Researcher: The binder covers an exposed strand, the neighbouring helix and a nearby aromatic patch on ribosome maturation factor RimP from Prochlorococcus marinus.

The target is: MSNQTVSELKDLTAKSATNYGFDVTDFKMFTHLNPLSIQVNIRHKNPDKKVTIDDCSILSQYIDEAIQGSSILDQPFNLEISSEGISDFLTEEKDFQTFKGFPVEVSYQDLKKIEQQTNGLLLKRTDNELQINQKGKTQRIPVEDVIQVRLTTPAG

The starting 84-residue minibinder is: MKALLEYIIKYAKKGENSLRIRVLENGEIIRVPLTRLPDGTWEIAVLKKGKLRRFIYNPKTDTFYDADEGKEITQEEVLKIMEQ

A model of the two together, with the target as the first chain:
Amino acid sequence: MSNQTVSELKDLTAKSATNYGFDVTDFKMFTHLNPLSIQVNIRHKNPDKKVTIDDCSILSQYIDEAIQGSSILDQPFNLEISSEGISDFLTEEKDFQTFKGFPVEVSYQDLKKIEQQTNGLLLKRTDNELQINQKGKTQRIPVEDVIQVRLTTPAG
Amino acid sequence: MKALLEYIIKYAKKGENSLRIRVLENGEIIRVPLTRLPDGTWEIAVLKKGKLRRFIYNPKTDTFYDADEGKEITQEEVLKIMEQ
């Protein structure tokens, strides 16, 4: 993926958002994924207005149609549209109950104090362990060794 | 939510790719991952007010299933649940 292609997609996305009253506050492409992933963060241009789920849905449709119709990107892609101010990190007990069964990336220290990353479906967090499912096997990580837990794209 | 569900249906009929919509609305985070399953159906997950609801949409038959209760439901019923 060329830097020019990424820049053109970013500009197209920003123009589409601007036409409907939104600013793009962040644009990322994850070209190592198959399909690749395009992530777009938005906010309302009018600071007195808030983004609603229906606003995001309508904008998602316009961005998707603009990219598909542009010939800039000639391959499949996943699309994520988010308003600003949302965290993907799980920190509180409520988060771990809410997102049971969702794909997560866990950063942790192993026995040698080396930072490791692992991916799986969230099972639970007890007082002592974080548990995830990796292709049918439970990985158990002591809570004190967990650095962060992040929700990942469900398809990828 | 009505525009969201209409877009999900449209997206599922044409798309092979995942869609994820996340919004902070009135202090509430709403997350809606849309995932294509291997059999060609789509999982619609709606996380709102700390409650997770899951539906399966089949674009070939234009039918919805409540994946949490294991029964077929109508599009209007899906919308009402999403708006709760």

Modeller: All structures and binding outcomes here are computed, not measured. Each design is built on and compared with the best so far, the reference.

Researcher: Does the binder gain or lose affinity with p.Ser18Asn and p.Arg20His?

Modeller: Neither, in the prediction, so the reference stays. The binder's loop residue 18 still touches target Asn78, and His20 keeps the strand pairing with target Leu79 and Ile81. Those bonds use the backbone, which may explain the tolerance.

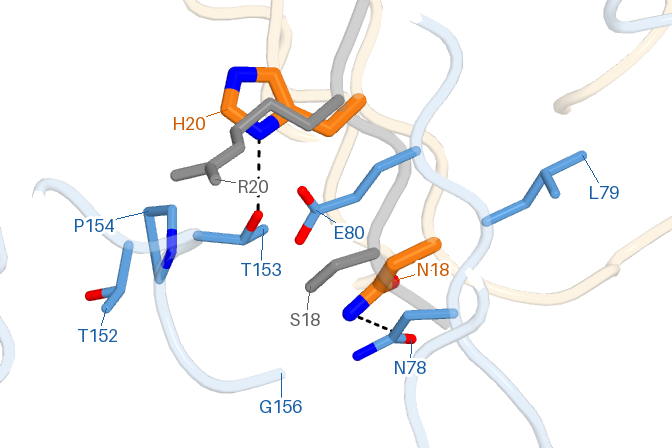
p.Ser18Asn and p.Arg20His, old side chains gray and new orange, with target residues including Asn78, Leu79 and Glu80 in blue. These views use one predicted model apiece and draw its polar contacts as dashes; the text follows the consensus of the predictions, so the two can differ.

Researcher: Are p.Ala3Lys and p.Arg22Pro an improvement or a regression?

Modeller: A large predicted regression, leaving no reliable placement. In the binder's first strand, Arg22 forms salt bridges with target Glu80 and Asp88 and backbone bonds with Ile81 and Ser83. Proline lacks both the charge and the amide hydrogen, a plausible cause, though binder Lys3 may contribute.

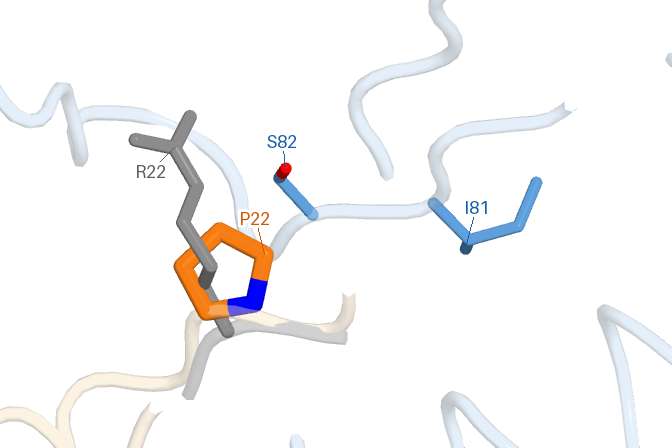
p.Arg22Pro near target Ile81 and Ser82, with the old binder overlaid on the new pose.

Researcher: Are p.Arg22Tyr and p.Val23Phe likely to reinforce the interaction?

Modeller: No, it is predicted to be severely undermined, and the pose is uncertain. Tyrosine cannot form the arginine's salt bridges, and phenylalanine may crowd the site where binder Val23 meets target Val51, Ile53 and Cys56.

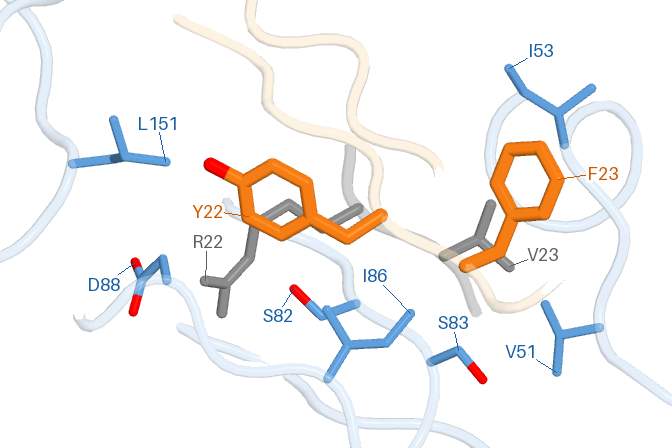
p.Arg22Tyr and p.Val23Phe with target Val51, Ile53 and Asp88.

Researcher: Is binding impaired by p.Ile30Leu and p.Arg31Ile?

Modeller: Yes, heavily in the prediction, with no dependable pose. On the binder's second strand, Ile30 only grazes target Ile53, whereas Arg31 bonds to the target's Ser87 backbone and lies against Phe99 and Leu151. A short, branched replacement may not reach them.

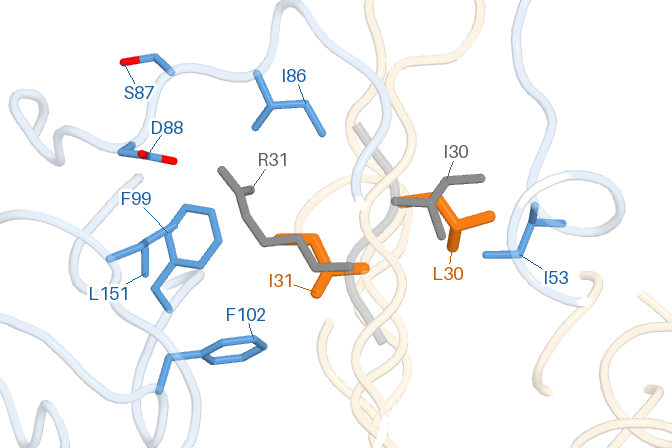
p.Ile30Leu and p.Arg31Ile with target Ile53, Ser87 and Phe99.

Researcher: Does affinity rise or fall with p.Leu24Gln, p.Ala45Met and p.Leu47His?

Modeller: Predicted affinity falls, and the pose shifts. Binder Gln24 stays beside target Ile86, while Met45 finds no lasting partner. On the third strand, His47 leaves target Thr98 and Phe99 for Thr153, so lost hydrophobic contact may be the cost.

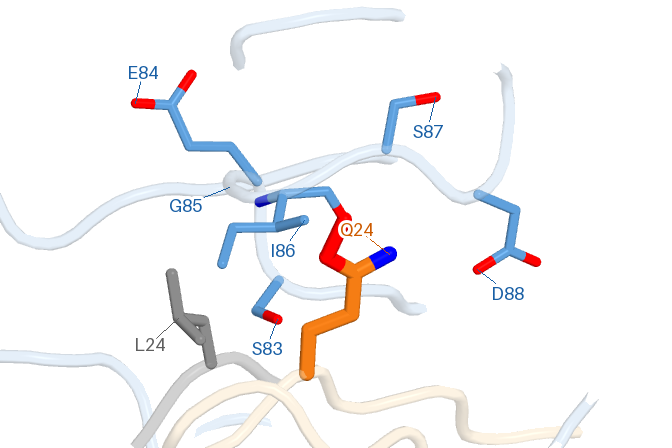
p.Leu24Gln beside target Ser83, Gly85 and Ile86.

Researcher: Is a design with p.Ala3Ile, p.Ser18Asn and p.Pro33Tyr a step forward or back?

Modeller: A predicted step forward, and it becomes the reference. The binder's second-strand Tyr33 reaches target Phe102 and Thr153 as well as Pro154, which proline already touched. Binder Ile3 and Asn18 keep their neighbours. The ring's broader contact may help, but its effect is not isolated.

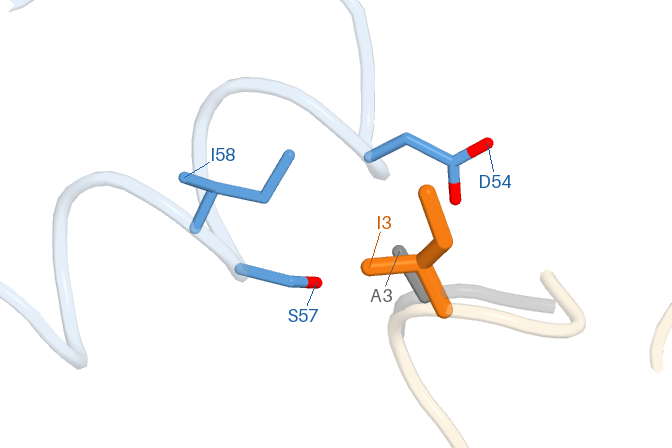
p.Ala3Ile with target Asp54, Ser57 and Ile58.

Researcher: Should p.Tyr7Ser, p.Arg20Trp and p.Tyr33Val strengthen the interaction?

Modeller: No, it is expected to stay level. Binder Trp20 spreads across target Leu151 to Pro154, but Val33 gives up target Thr153, and Ser7 in the first helix gives up target Ser60. Gains and losses may cancel.

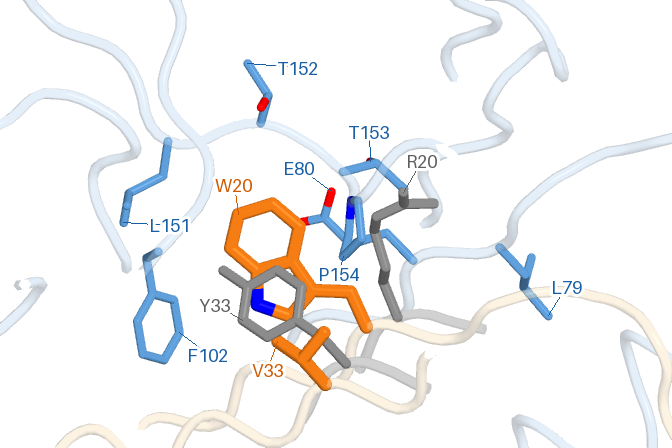
p.Arg20Trp and p.Tyr33Val with target Glu80, Phe102 and Pro154.

Researcher: Do p.Asn17Ser, p.Glu25Gln and p.Ile29Asn harm binding?

Modeller: No, modelled binding is preserved. The binder's loop Ser17 bonds to the target's Phe77 backbone, and Asn29 still meets target Ile86. Binder Gln25 keeps glutamate's bond to the target's Ile53 backbone, suggesting that charge is unnecessary there.

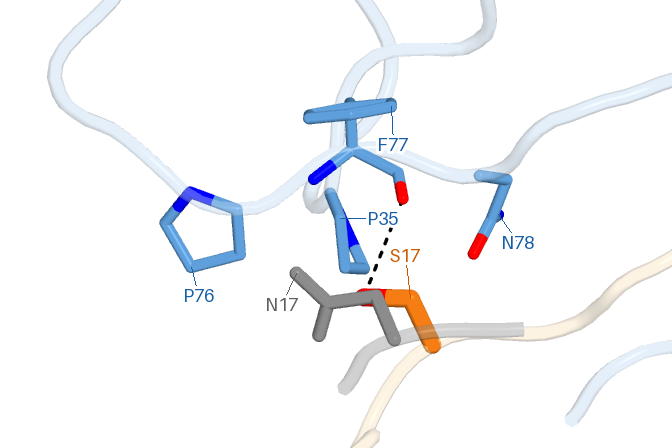
p.Asn17Ser beside target Pro76, Phe77 and Asn78.

Researcher: Is affinity gained or lost with p.Tyr7Gln, p.Glu25Phe and p.Arg31Phe?

Modeller: Neither, by prediction. Binder Phe31 exchanges polar bonds to target Ser87 and Asp88 for wider hydrophobic contact with Ile86, Phe99, Phe102 and Leu151, perhaps compensating as isoleucine could not. Binder Gln7 stays against the target helix, and Phe25 loses the bond to target Ile53.

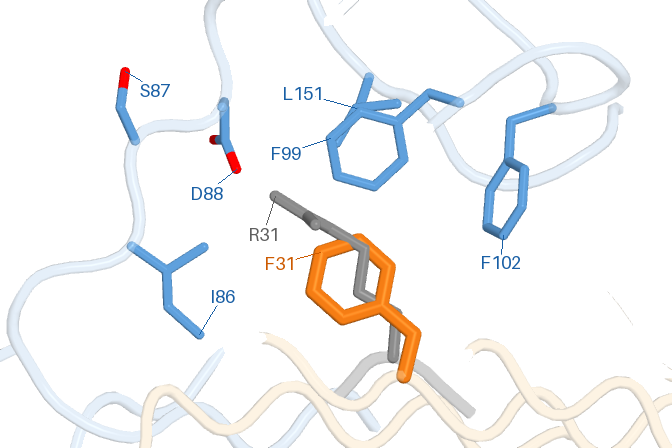
p.Arg31Phe among target Ile86, Phe99, Phe102 and Leu151.

Researcher: In terms of binding, are p.Ile21Gln and p.Gly50Ser an improvement or a regression over the reference?

Modeller: Neither; the design is computed to perform on par. The binder's first-strand Gln21 extends from target Cys56 to Ser57 and Ser60, and loop Ser50 hydrogen-bonds to target Thr98. New polar contacts may only repay the cost of shedding water.

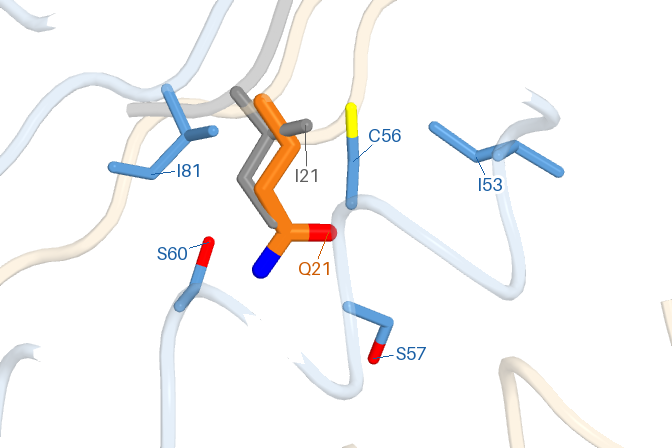
p.Ile21Gln facing target Cys56, Ser57 and Ser60.

Researcher: Is the interaction reinforced by p.Tyr7Leu, p.Leu24Lys and p.Ala45Trp?

Modeller: Yes, in the prediction, and all three mutations enter the reference. Where alanine had no stable contact, the binder's third-strand Trp45 rests against target Phe102, Pro103 and Pro154, ring surfaces that suit an aromatic partner. Binder Lys24 adds a bond to the target's Gly85 backbone, and Leu7 retains target Ser57 and Gln61. Any of them could contribute.

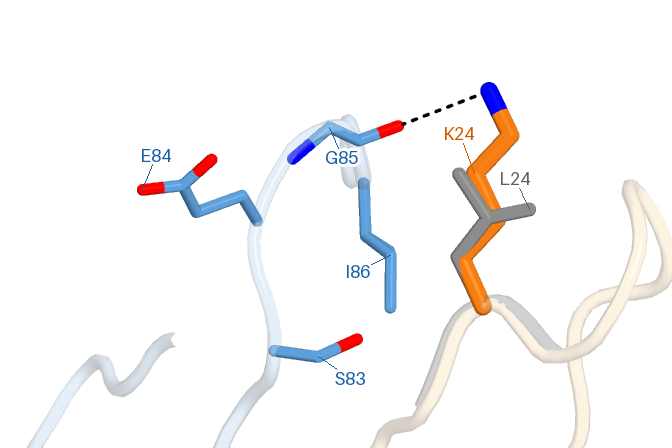
p.Leu24Lys beside target Ser83, Gly85 and Ile86.

Researcher: Does binding suffer with p.Glu6Asp, p.Arg20His and p.Gln75Glu?

Modeller: No, it is predicted to hold. The binder's helical positions 6 and 75 make no lasting contact before or after, and His20 keeps arginine's backbone pairing and its contacts with target Glu80 and Thr153.

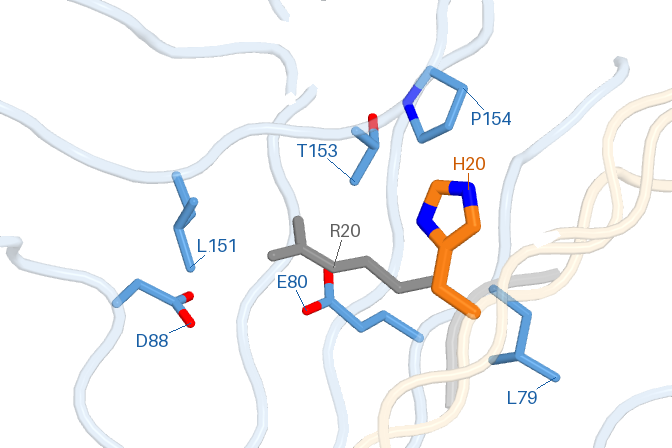
p.Arg20His with target Leu79, Glu80 and Thr153.

Researcher: Do p.Glu43Gln and p.Leu47Val raise or lower affinity?

Modeller: They raise predicted affinity slightly, making a new reference. On the binder's third strand, Val47 preserves the hydrophobic contact with target Phe99, and Gln43 now just brushes target Pro154 and Ala155. These contacts do not clearly explain the gain.

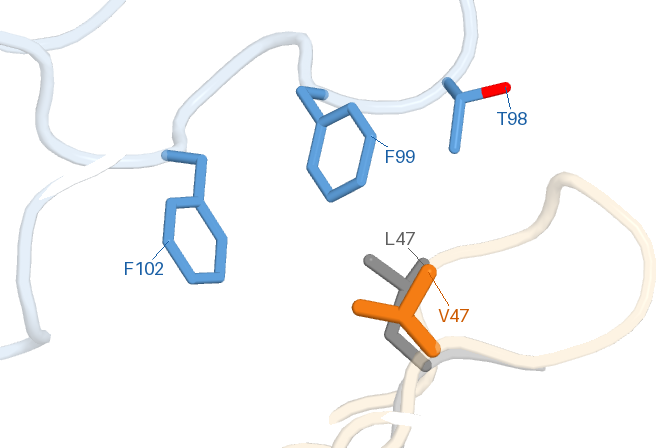
p.Leu47Val near target Thr98, Phe99 and Phe102.

Researcher: Are p.Glu6Asp, p.Tyr11Ile and p.Arg20His an advance or a setback?

Modeller: Neither; predicted binding is comparable. The binder's first helix loses Tyr11's hydrogen bond to target Asp64, but binder Asn17 gains one there, possibly compensating. Binder Asp6 remains unengaged, and His20 stays paired.

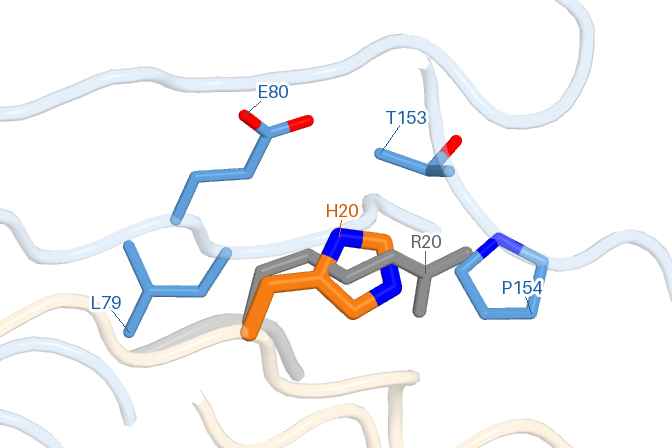
p.Arg20His near target Glu80, Thr153 and Pro154.

Researcher: Would p.Tyr11Leu, p.Lys24Asn and p.Trp45Leu tighten the interaction?

Modeller: No, it is modelled as about unchanged. Binder Asn24 keeps the bonds to target Ser83 and Gly85, while Leu11 and Leu45 scarcely reach target Asp64 and Phe102, respectively. That cautions against crediting tryptophan alone for the earlier gain.

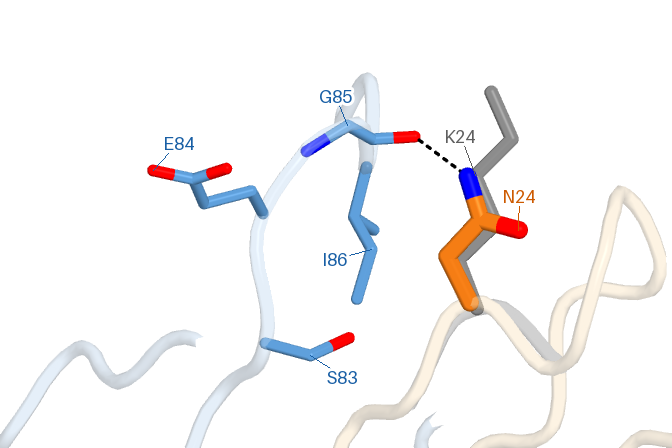
p.Lys24Asn beside target Ser83 and Gly85.

Researcher: Is binding weakened by p.Arg20His and p.Lys51Arg?

Modeller: No, it is expected to be maintained. Binder His20 again pairs with target Leu79 and Ile81, and position 51 on the fourth strand only skims target Thr98 with either side chain.

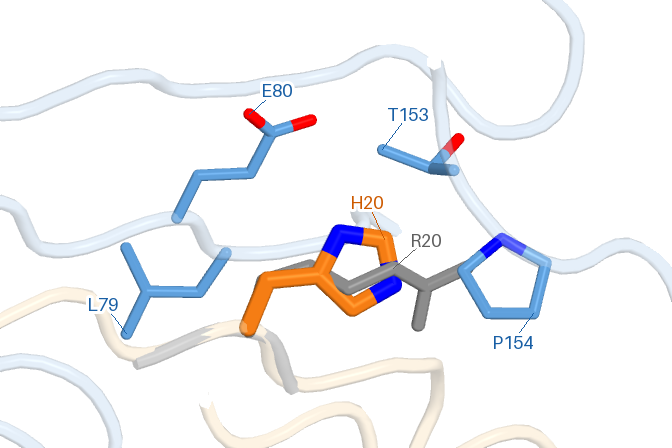
p.Arg20His alongside target Leu79, Glu80 and Thr153.

Researcher: Which way does affinity move with p.Ile3Asn, p.Tyr33Met and p.Gly50Gln?

Modeller: Predicted affinity hardly moves. Early in the binder's first helix, Asn3 keeps target Asp54 and Ile58 as neighbours and adds a bond from its backbone to Asp54. Binder Met33 loses target Phe102, while Gln50 gains target Lys94, perhaps an even trade.

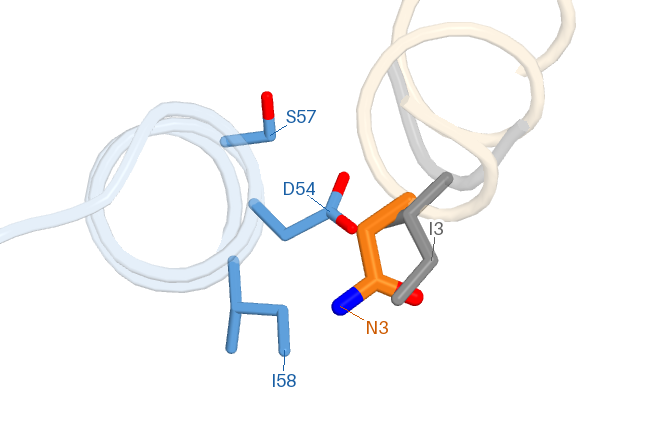
p.Ile3Asn with target Asp54, Ser57 and Ile58.

Researcher: Are p.Arg20Met, p.Arg22Tyr and p.Leu52Ile an improvement or a regression?

Modeller: A large predicted regression, with no trustworthy pose. Binder position 20 has accepted other residues, so losing Arg22's salt bridges is the likelier cause. Disturbing the contact between fourth-strand Leu52 and target Phe102 could also matter.

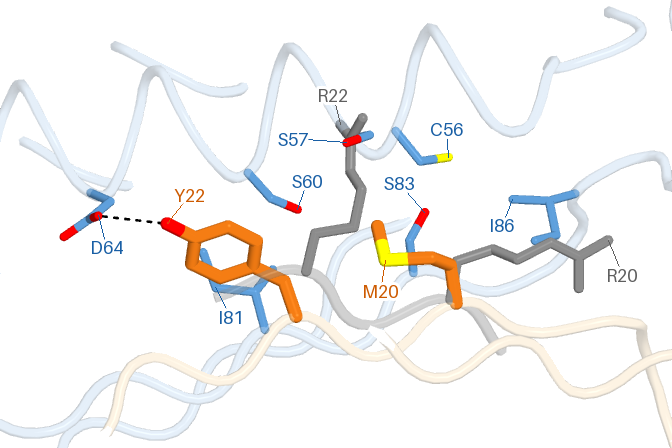
p.Arg20Met and p.Arg22Tyr near target Ile81, Ser83 and Ile86, with the old binder overlaid on the new pose.

Researcher: Which design is best overall?

Modeller: The one carrying p.Ala3Ile, p.Tyr7Leu, p.Ser18Asn, p.Leu24Lys, p.Pro33Tyr, p.Glu43Gln, p.Ala45Trp and p.Leu47Val. It is predicted to bind far better than the start, with a confidently modelled interface.

Its sequence is: MKILLELIIKYAKKGENNLRIRVKENGEIIRVYLTRLPDGTWQIWVVKKGKLRRFIYNPKTDTFYDADEGKEITQEEVLKIMEQ

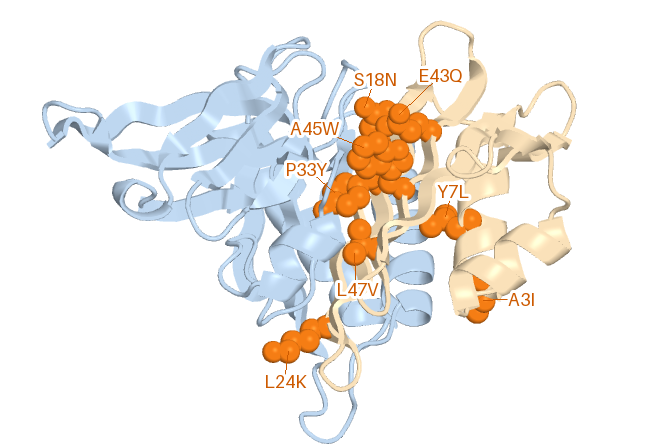
The final complex, target pale blue and binder pale orange, with side chains changed from the start as orange spheres.

Researcher: What does this target want from a binder?

Modeller: The predictions favor backbone bonds from binder residues 18 to 24 along target Leu79 to Ser83. They favor arginine at binder position 22, between the target's acidic Glu80 and Asp88. Every design replacing it fares far worse, though each carries other mutations too.

Around that strand, the favored binder has compact hydrophobic residues at 23 and 47, facing target Ile53 and Phe99, and a hydrogen-bond donor at 24 for the target's Gly85 backbone. Arginine or phenylalanine serves at binder position 31. Aromatics at 33 and 45, covering target Phe102 and Pro154, accompany gains but appear replaceable, and binder positions 3, 7, 11 and 20 tolerate variety.

With the caveat that none is tested alone, the predictions argue against proline in the pairing strand, bulk at 23, isoleucine at 31 and histidine at 47.